# Substitutions in a nanobody against a metallophosphoesterase

The surface covered by this nanobody (VHH) combines an acidic loop, the end of a helix and a strand near the N-terminus of its target, a metallophosphoesterase from Pseudomonadota. Every structure here is a prediction, and every binding outcome is inferred from those structures without measurement.

Target sequence, possibly a single domain: MQDAVRRVEAPGPVAVIGDIHGEAGLLARLLERLPEDALVVCVGDLGDRGPDTRGVLDRLIERGAVGVLGNHDLWLRDWAVGRGFDRMALTPSMGGVTTLQSYGVKPGDIEAQAPRVPEHHRRWLAALPVALDLVVAGQPWWVIHAGVPLHVRFPPGIELAELVPWLAREAPEALLWPKTPPDMMIPVDRPVIMGHQPQPRPLDLGHLIAVDTGSGRGGALSALLLPERRFLTIR

Starting nanobody: DVQLQESGGGLVQAGGSLRLSCAASGSVDSFNLMGWWRQAPGKEREFVARISSVKITKLADSVKGRFTISIDSAENTLALQMNRLKPEDTAVYYCFARRNAGYWGQGTQVTVSS

The predicted pose of the binder on its target:
């Protein structure tokens, strides 16, 4: 829980999977398309809206996946580890009712039912960083749920290579919540892979790669395959 | 920084059994995934079996019902029990473990004679 940035490296293959939003069926089908030695990386937003958040975490953990927090993961992590229940999760815009249902939560005191989340889910959620320092076959990437929005505030004179680490530590919500279009992102010291903003198809804009294609809202589940820099989409 | 060392390979007749072991320089319980891959001469490395940090296993279709993967936390080893071996199981078998990076062992030769 203290690591705002986590470093991970692999020779490949790597699949960076967009927002899943409880679509365990789409996730299962995507995982079947990957080599068994592929490192699976998620961009956050594992639950809410879709029907089976529990099944999403089961599959990610069984696959040895790593990833970053998305804005929808904050309430789930905090609830699971006993830090309280944020009632914003119940709003239609968040869609957290389906996440609660996937863990078998009954009517009544939701906060007291956090133990319905399995211990290994709780530990895995608690370990998620805000940003992933990902190196694939020697090529460096950032994985950041909302990217690095053009409007983000930071100290004057900050070195470019220090921007993401500083934001992840000092202003993590700026990397999770803003609904900034993918073409309005700061070009940082390496390409950024992001979710958060659903696109009709995945985008590669050079310095920014958007992999959220609307899973959980009737859209597809997409992944960026590395080092090849190709997309895989499951409908 | 993690070192993996396989043992238990050798020559065996078709229908026989072998048990491979993989020793790790760190705790086997610290990895989020461990497994076995194999490579026959002239072929690409292929998946055999994996086990997650919560002890959920997956095996390749070609070895289901014959091979079993397990972690022995007391011995600090990953194991592959291989039964009813066939000549097509002949390969170098590699231990794999993942934490913040993936680590491979040096391999152990398994040869199944007809």
């Amino acid at each position: 829980m203290q690591d705002a940035v986590r470093r991970v490296e692999a020779p490949g293959p790597v699949a960076v999977i967009g927002d899943i939003h409880g679509e365990a069926g789409l996730l299962a089908r995507l995982l079947e398309r990957l080599p068994e030695d592929a490192l699976v990386v998620c961009v956050g937003d594992l639950g809410d809206r879709g029907p089976d958040t529990r099944g999403v975490l089961d599959r990610l953990i069984e696959r040895g996946a790593v990833g970053v927090l998305g804005n929808h993961d904050l309430w789930l992590r905090d609830w699971a580890v006993g830090r309280g229940f944020d009632r914003m999760a119940l709003t239609p815009s968040m869609g957290g009712v389906t996440t609660l249902q996937s863990y078998g939560v009954k009517p009544g005191d939701i906060e007291a039912q956090a133990p319905r989340v399995p211990e290994h889910h709780r530990r895995w959620l608690a370990a998620l960083p805000v940003a992933l320092d990902l190196v694939v076959a020697g090529q460096p990437w950032w994985v950041i749920h909302a990217g690095v929005p053009l409007h983000v505030r930071f100290p004057p004179g900050i070195e470019l290579a220090e921007l993401v680490p500083w934001l992840a530590r000092e202003a993590p919500e700026a990397l999770l919540w803003p609904k900034t279009p993918p073409d309005m992102m700061i070009p940082v010291d390496r390409p950024v892979i992001m979710g958060h903003q659903p696109q009709p198809r995945p985008l590669d804009l050079g310095h920014l790669i958007a992999v959220d294609t609307g899973s959980g809202r009737g859209g597809a589940l997409s992944a960026l395959l590395l080092p090849e820099r190709r997309f895989l989409t499951i409908r | 920084d993690v070192q993996l060392q396989e043992s238990g390979g050798g020559l065996v007749q078709a229908g026989g059994s072998l048990r491979l072991s993989c020793a790790a320089s760190g705790s086997v319980d610290s990895f989020n995934l461990m497994g076995w891959w194999r490579q026959a001469p002239g072929k690409e490395r292929e998946f055999v079996a994996r086990i997650s940090s919560v002890k959920i296993t997956k095996l390749a279709d070609s070895v289901k019902g014959r091979f079993t993967i397990s972690i022995d936390s007391a011995e600090n080893t990953l194991a592959l029990q291989m039964n009813r071996l066939k000549p097509e199981d002949t390969a170098v078998y590699y231990c794999f473990a993942r934490r913040n990076a993936g680590y491979w062992g040096q391999g152990t030769q398994v040869t199944v004679s007809s």

Residues are numbered sequentially along each chain, without an antibody numbering scheme. Initially, the binder's framework residues W37 and F47 rest on the target loop containing E36 and D37. CDR2 reaches that loop and the helix at I61–R63, CDR1 touches G64, and CDR3 extends to the strand at R6–E9. Each variant is made from and compared with the reference, the best design so far.

## V54I

What happens when V54 in CDR2 becomes isoleucine?

The score is essentially unchanged, and the starting design remains the reference. Both side chains lie against the target's helical residues I61 and H120. This patch appears to accept either branched hydrophobic residue, with no evident reward for the extra carbon.

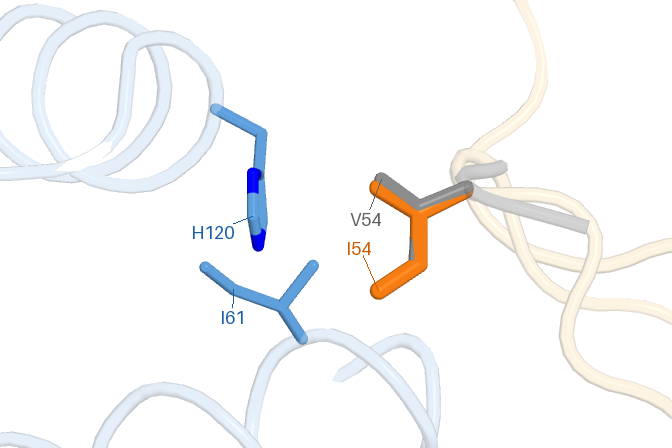
V54I beside target I61 and H120, with the old side chain gray, the new one orange and target residues blue. The close-ups each come from a single predicted structure, whose polar contacts are dashed; the text counts only contacts that most of the models share.

## R50S and I56V

How does CDR2 fare with both R50S and I56V?

The calculation strongly disfavors the pair, which is discarded. In the reference, binder R50 forms a salt bridge with target E36 and a hydrogen bond to the backbone of E62, while binder I56 rests against E62. The variant cannot be placed reliably. Serine lacks arginine's charge and reach, making R50S the likelier cause, though the two changes are not separated.

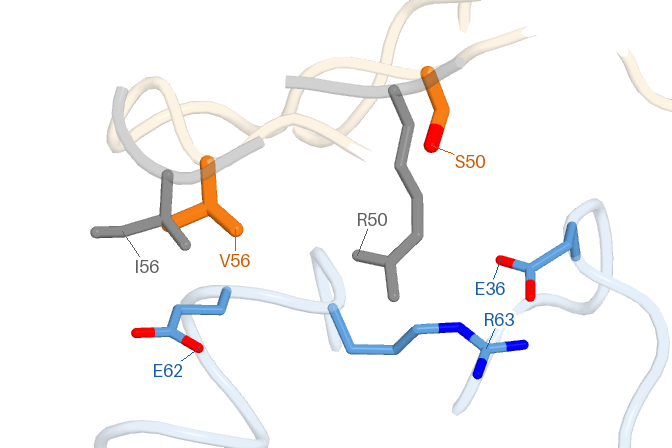
R50S and I56V with target E36, E62 and R63.

## S52H

What does histidine do in place of CDR2's S52?

This variant is predicted to bind far more weakly and is dropped. The small serine sits against target E62, and with histidine no dependable binding mode emerges. Since this is the only substitution, the loss belongs to it. A plausible inference is that the ring needs more room than the site offers.

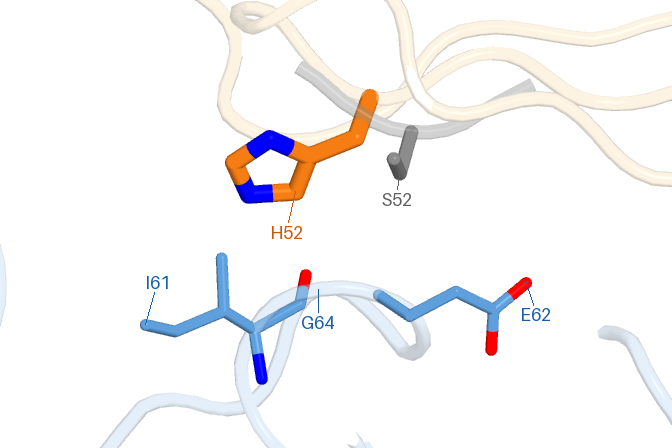
S52H with target I61, E62 and G64.

## I56V and A101K

What comes of pairing I56V in CDR2 with A101K in CDR3?

The variant is superior by the score, and both substitutions enter the reference. Binder V56 lies against target E62 as isoleucine did, and K101 only grazes target E9, as alanine did. Lysine may suit that acidic neighbor, but no salt bridge appears, and the contacts do not explain the gain. Valine's acceptance here does add to the suspicion that R50S caused the earlier loss.

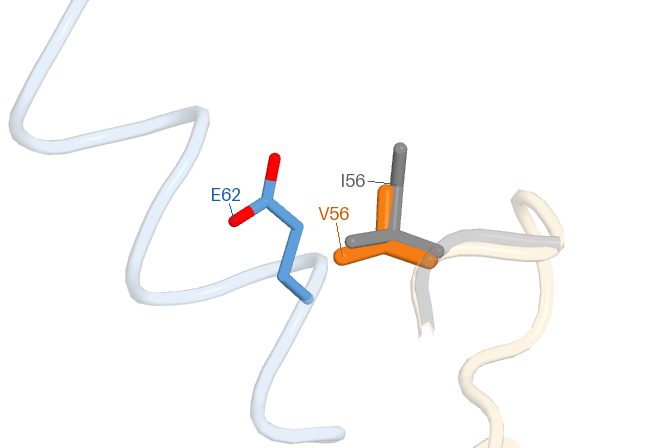
I56V beside target E62.

## R98N and K101A

How does CDR3 respond to R98N together with K101A?

It is far inferior by the score, so the reference stands. Binder R98 donates hydrogen bonds to the backbone of target D37 and A38 and leans on L39. The shorter asparagine loses those bonds and merely brushes L39 and G64. A101 settles against target E9, while binder N100 loses its hydrogen bond to target R6. Losing arginine's reach into the loop probably matters, although the reversal at 101 may contribute.

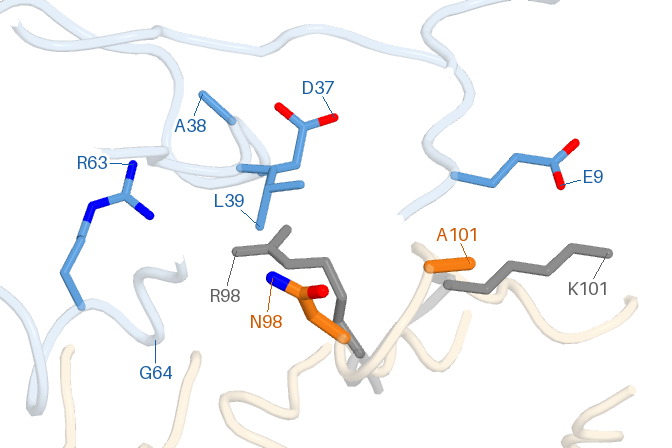
R98N and K101A with target E9, D37, A38, L39, R63 and G64.

## N32R and V54I

What follows when N32R in CDR1 accompanies V54I?

Predicted binding is tighter, and both are carried forward. Binder R32 keeps asparagine's contact with target G64 and extends to V66, despite approaching the like-charged R6. I54 retains valine's partners, I61 and H120. In CDR3, N100 trades its hydrogen bond to target R6 for packing against R6 and V8, and K101 now rests on E9.

The broader packing may outweigh the repulsion. V54I's earlier neutrality points toward N32R, but that comparison used a different background.

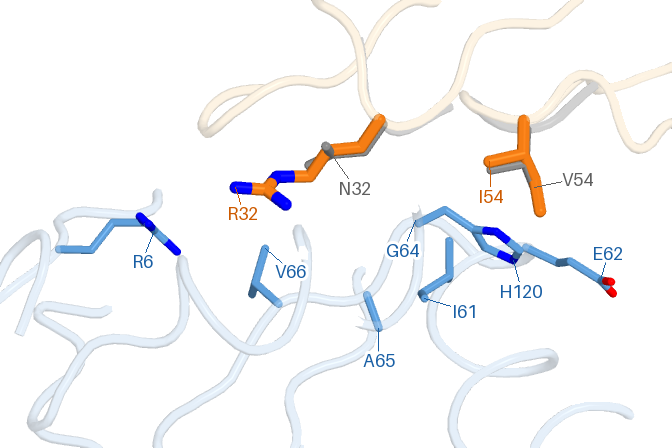
N32R and V54I with target R6, I61, E62, G64, A65, V66 and H120.

## R32K and I54R

Where do R32K and I54R take the design?

The calculation disfavors them by a wide margin, and neither is kept. The reference has R32 against target G64 and V66 and I54 against I61 and H120, but the variant's placement is uncertain. Lysine preserves the charge at 32, whereas arginine at 54 brings a long, charged side chain to a patch that accepts valine and isoleucine. That seems the greater disruption, although neither is tested alone.

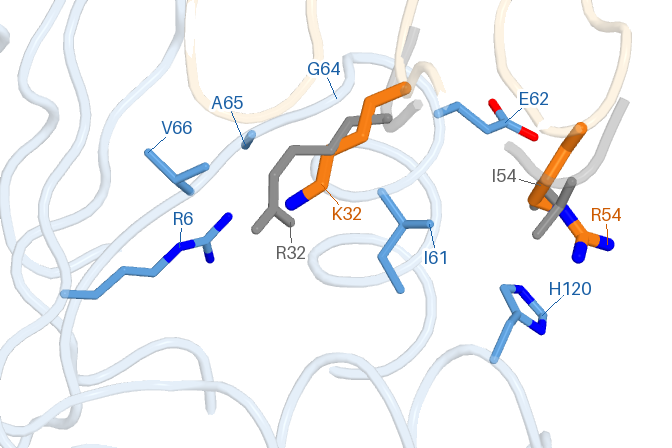
R32K and I54R with target R6, I61, E62, G64, A65, V66 and H120.

## S52K and K101N

What is the effect of S52K in CDR2 with K101N in CDR3?

Binding is predicted to be much weaker, leaving the reference as it is. Binder S52 and K101 normally lie against target E62 and E9, respectively, and the variant yields no trustworthy complex. A lysine near E62 might look complementary, but the histidine result suggests that space at 52 is limited. Removing the positive charge near E9 could also play a part.

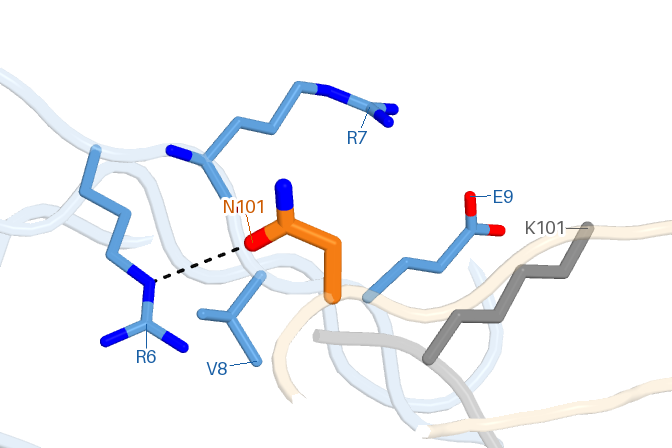
K101N beside target R6, R7, V8 and E9.

## G102Q

What happens when G102 in CDR3 acquires a glutamine side chain?

The calculation favors G102Q, which joins the reference. Glycine only skims target E9, whereas glutamine lies against P11 in the loop just beyond the strand. Binder R98 also comes near the like-charged target R63, without canceling the gain. This substitution earns the credit alone, probably because it covers proline surface that glycine cannot reach.

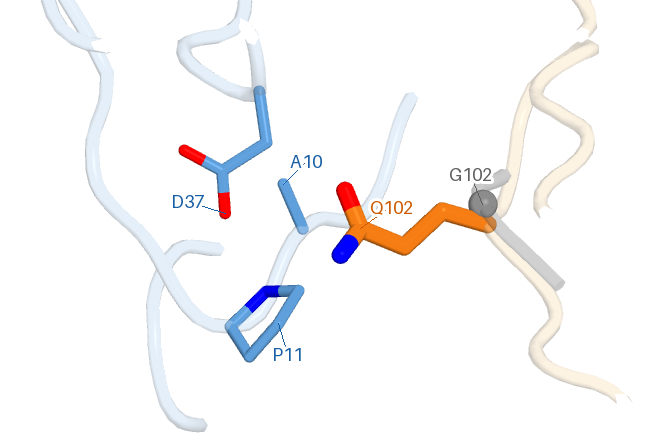
G102Q with target A10, P11 and D37.

## R50S and N100E

How does R50S fare alongside N100E in CDR3?

This pair is heavily disfavored by the calculation and is set aside. In the reference, R50 links target E36 and E62, while N100 lies against R6 and V8 and shares a backbone hydrogen bond with E9. No convincing arrangement is found for the variant. Glutamate could in principle pair with R6, but R50S has already accompanied a large loss, so little can be concluded about N100E.

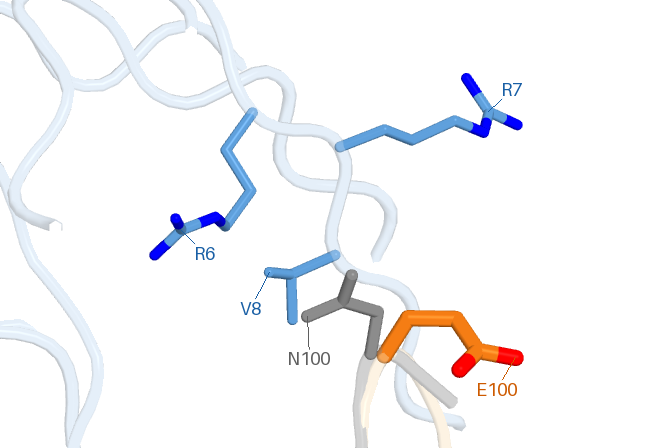
N100E with target R6, R7 and V8, the variant being laid onto the earlier design's pose.

## R32N and N100D

What results from restoring asparagine with R32N while introducing N100D?

The variant is predicted to bind more tightly and becomes the reference with both changes. Binder D100 replaces asparagine's packing on target R6 and V8 with a salt bridge to R6, and keeps the backbone hydrogen bond to E9. N32 gives up V66 but still touches G64, and no longer puts a positive charge near R6. Both changes plausibly suit that target arginine, by adding attraction and removing repulsion, and their shares cannot be separated.

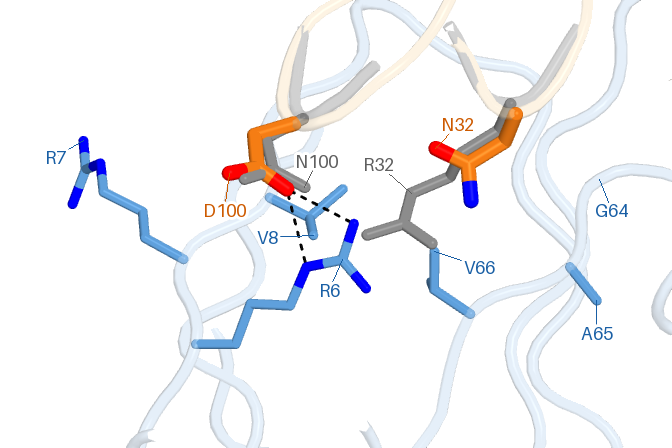
N100D and R32N with target R6, R7, V8, G64, A65 and V66.

## D100N and Q102K

How do D100N and Q102K together affect CDR3?

The result is markedly inferior by the score, and both are rejected. Binder N100 keeps the backbone link to target E9 but offers R6 a hydrogen bond in place of the salt bridge. K102 stays on P11, adding a salt bridge to target D37 and hydrogen bonds to the backbone of G12 and D37. Meanwhile, binder R98 exchanges its backbone partner A38 for R63, and K101 loses its packing on E9.

New contacts evidently do not guarantee a gain. The lost charge pair with R6, the shifts around lysine, or both may outweigh them.

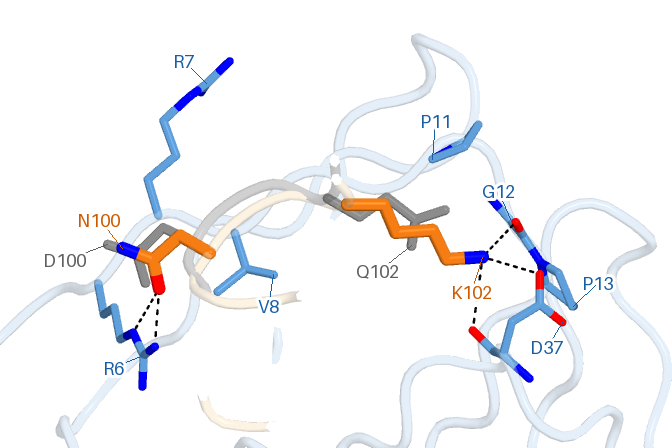
Q102K and D100N with target R6, R7, V8, P11, G12, P13 and D37.

## R50K and K101G

What does R50K in CDR2 do when combined with K101G in CDR3?

Predicted binding is weaker, so the reference is retained. Binder K50 preserves the salt bridge to target E36 and the proximity to R63, but its backbone hydrogen bond goes to E36 instead of E62. G101 keeps only a glancing contact with target E9. Binder Q102 gains target A10, while R98 loses its bond to A38.

The loss is milder than with serine at 50, suggesting that charge supplies part of what arginine offers. Glycine's reduced contact and greater flexibility may also cost something.

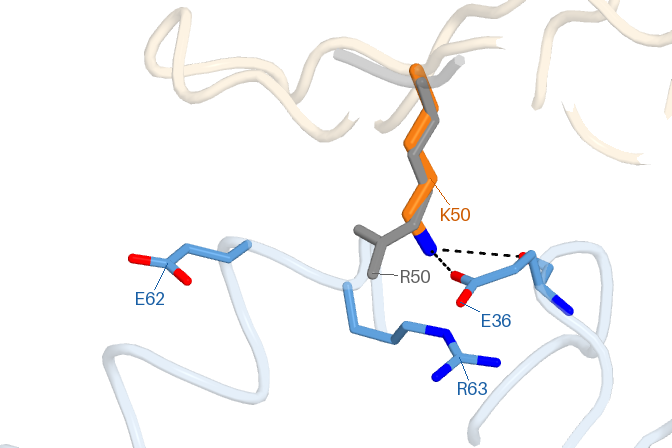
R50K with target E36, E62 and R63.

## R50G and R98I

What is the outcome of R50G in CDR2 with R98I in CDR3?

The calculation sharply disfavors this variant, and it goes no further. Binder R50 normally bonds to target E36 and E62, and R98 to the backbone of D37 and A38. Without them, the model cannot position the nanobody with confidence. Isoleucine might preserve R98's packing on target L39, but neither replacement has a side chain that donates hydrogen bonds. Either substitution could account for the loss.

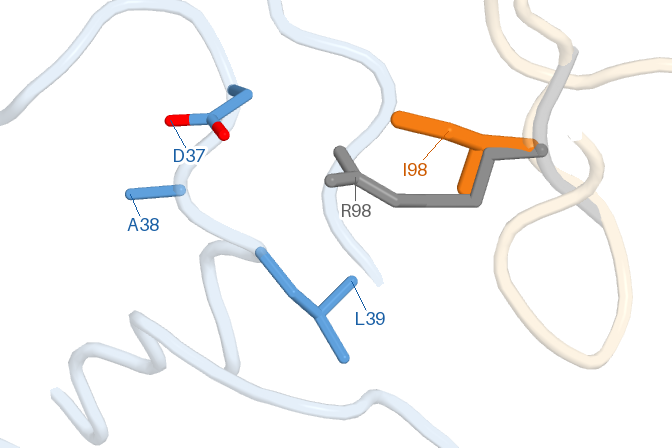
R98I with target D37, A38 and L39, the variant being laid onto the earlier design's pose.

## R50M and S52V

How does CDR2 fare with R50M and S52V?

Much weaker binding is predicted, and the reference is unchanged. R50's bonds to target E36 and E62 and S52's contact with E62 give way to an uncertain placement. Methionine has length but no charge to pair with E36, and valine is bulkier and less polar than serine. Both fit earlier patterns at these positions, so neither can be singled out.

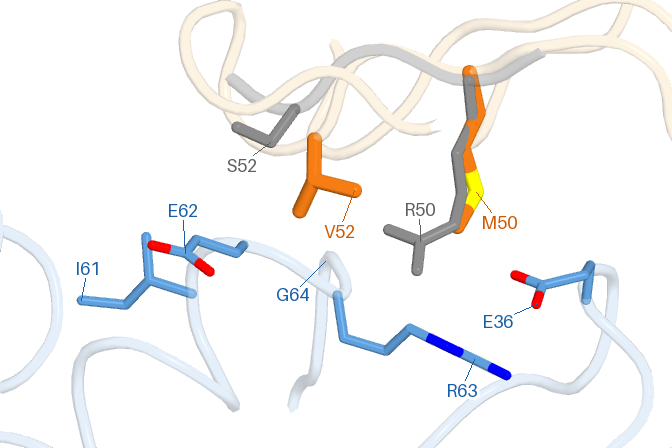
R50M and S52V with target E36, I61, E62, R63 and G64, the variant being laid onto the earlier design's pose.

## The overall best design

The best design is the reference established by R32N and N100D. It differs from the start by V54I, I56V, N100D, A101K and G102Q, is far superior by the score, and has a confidently predicted interface.

Its sequence: DVQLQESGGGLVQAGGSLRLSCAASGSVDSFNLMGWWRQAPGKEREFVARISSIKVTKLADSVKGRFTISIDSAENTLALQMNRLKPEDTAVYYCFARRDKQYWGQGTQVTVSS

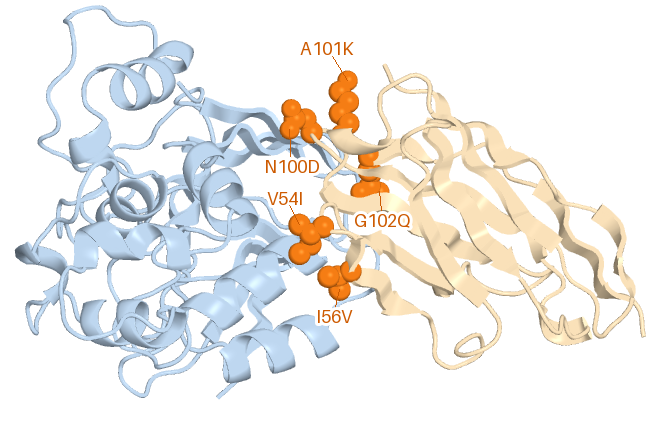
The whole final complex, with the target pale blue, the binder pale orange and side chains that differ from the start as orange spheres.

## What does this target want from a binder?

Around the target's acidic loop, the predictions favor long, positive hydrogen-bond donors: binder R50 linking E36 to the E62 backbone, and R98 reaching the backbone of D37 and A38. Every variant replacing either scores lower, though each also carries another change. Binder W37, F47 and K58 cover the same loop, with K58 forming a salt bridge to E36, but none of them is varied.

At the helix, the predictions favor a small serine at binder position 52, valine or isoleucine at 54 against target I61 and H120, and valine at 56 against E62.

Along the strand, they favor binder D100 paired with target R6 and backbone-bonded to E9, with neutral N32 nearby on G64. K101 beside E9 belongs to the best combination, while Q102 on P11 is the only gain isolated to a single substitution.

The predictions argue against uncharged residues at 50 or 98 and larger ones at 52. More tentatively, they discourage arginine at 54 and trading the R6 salt bridge for extra lysine contacts at 102.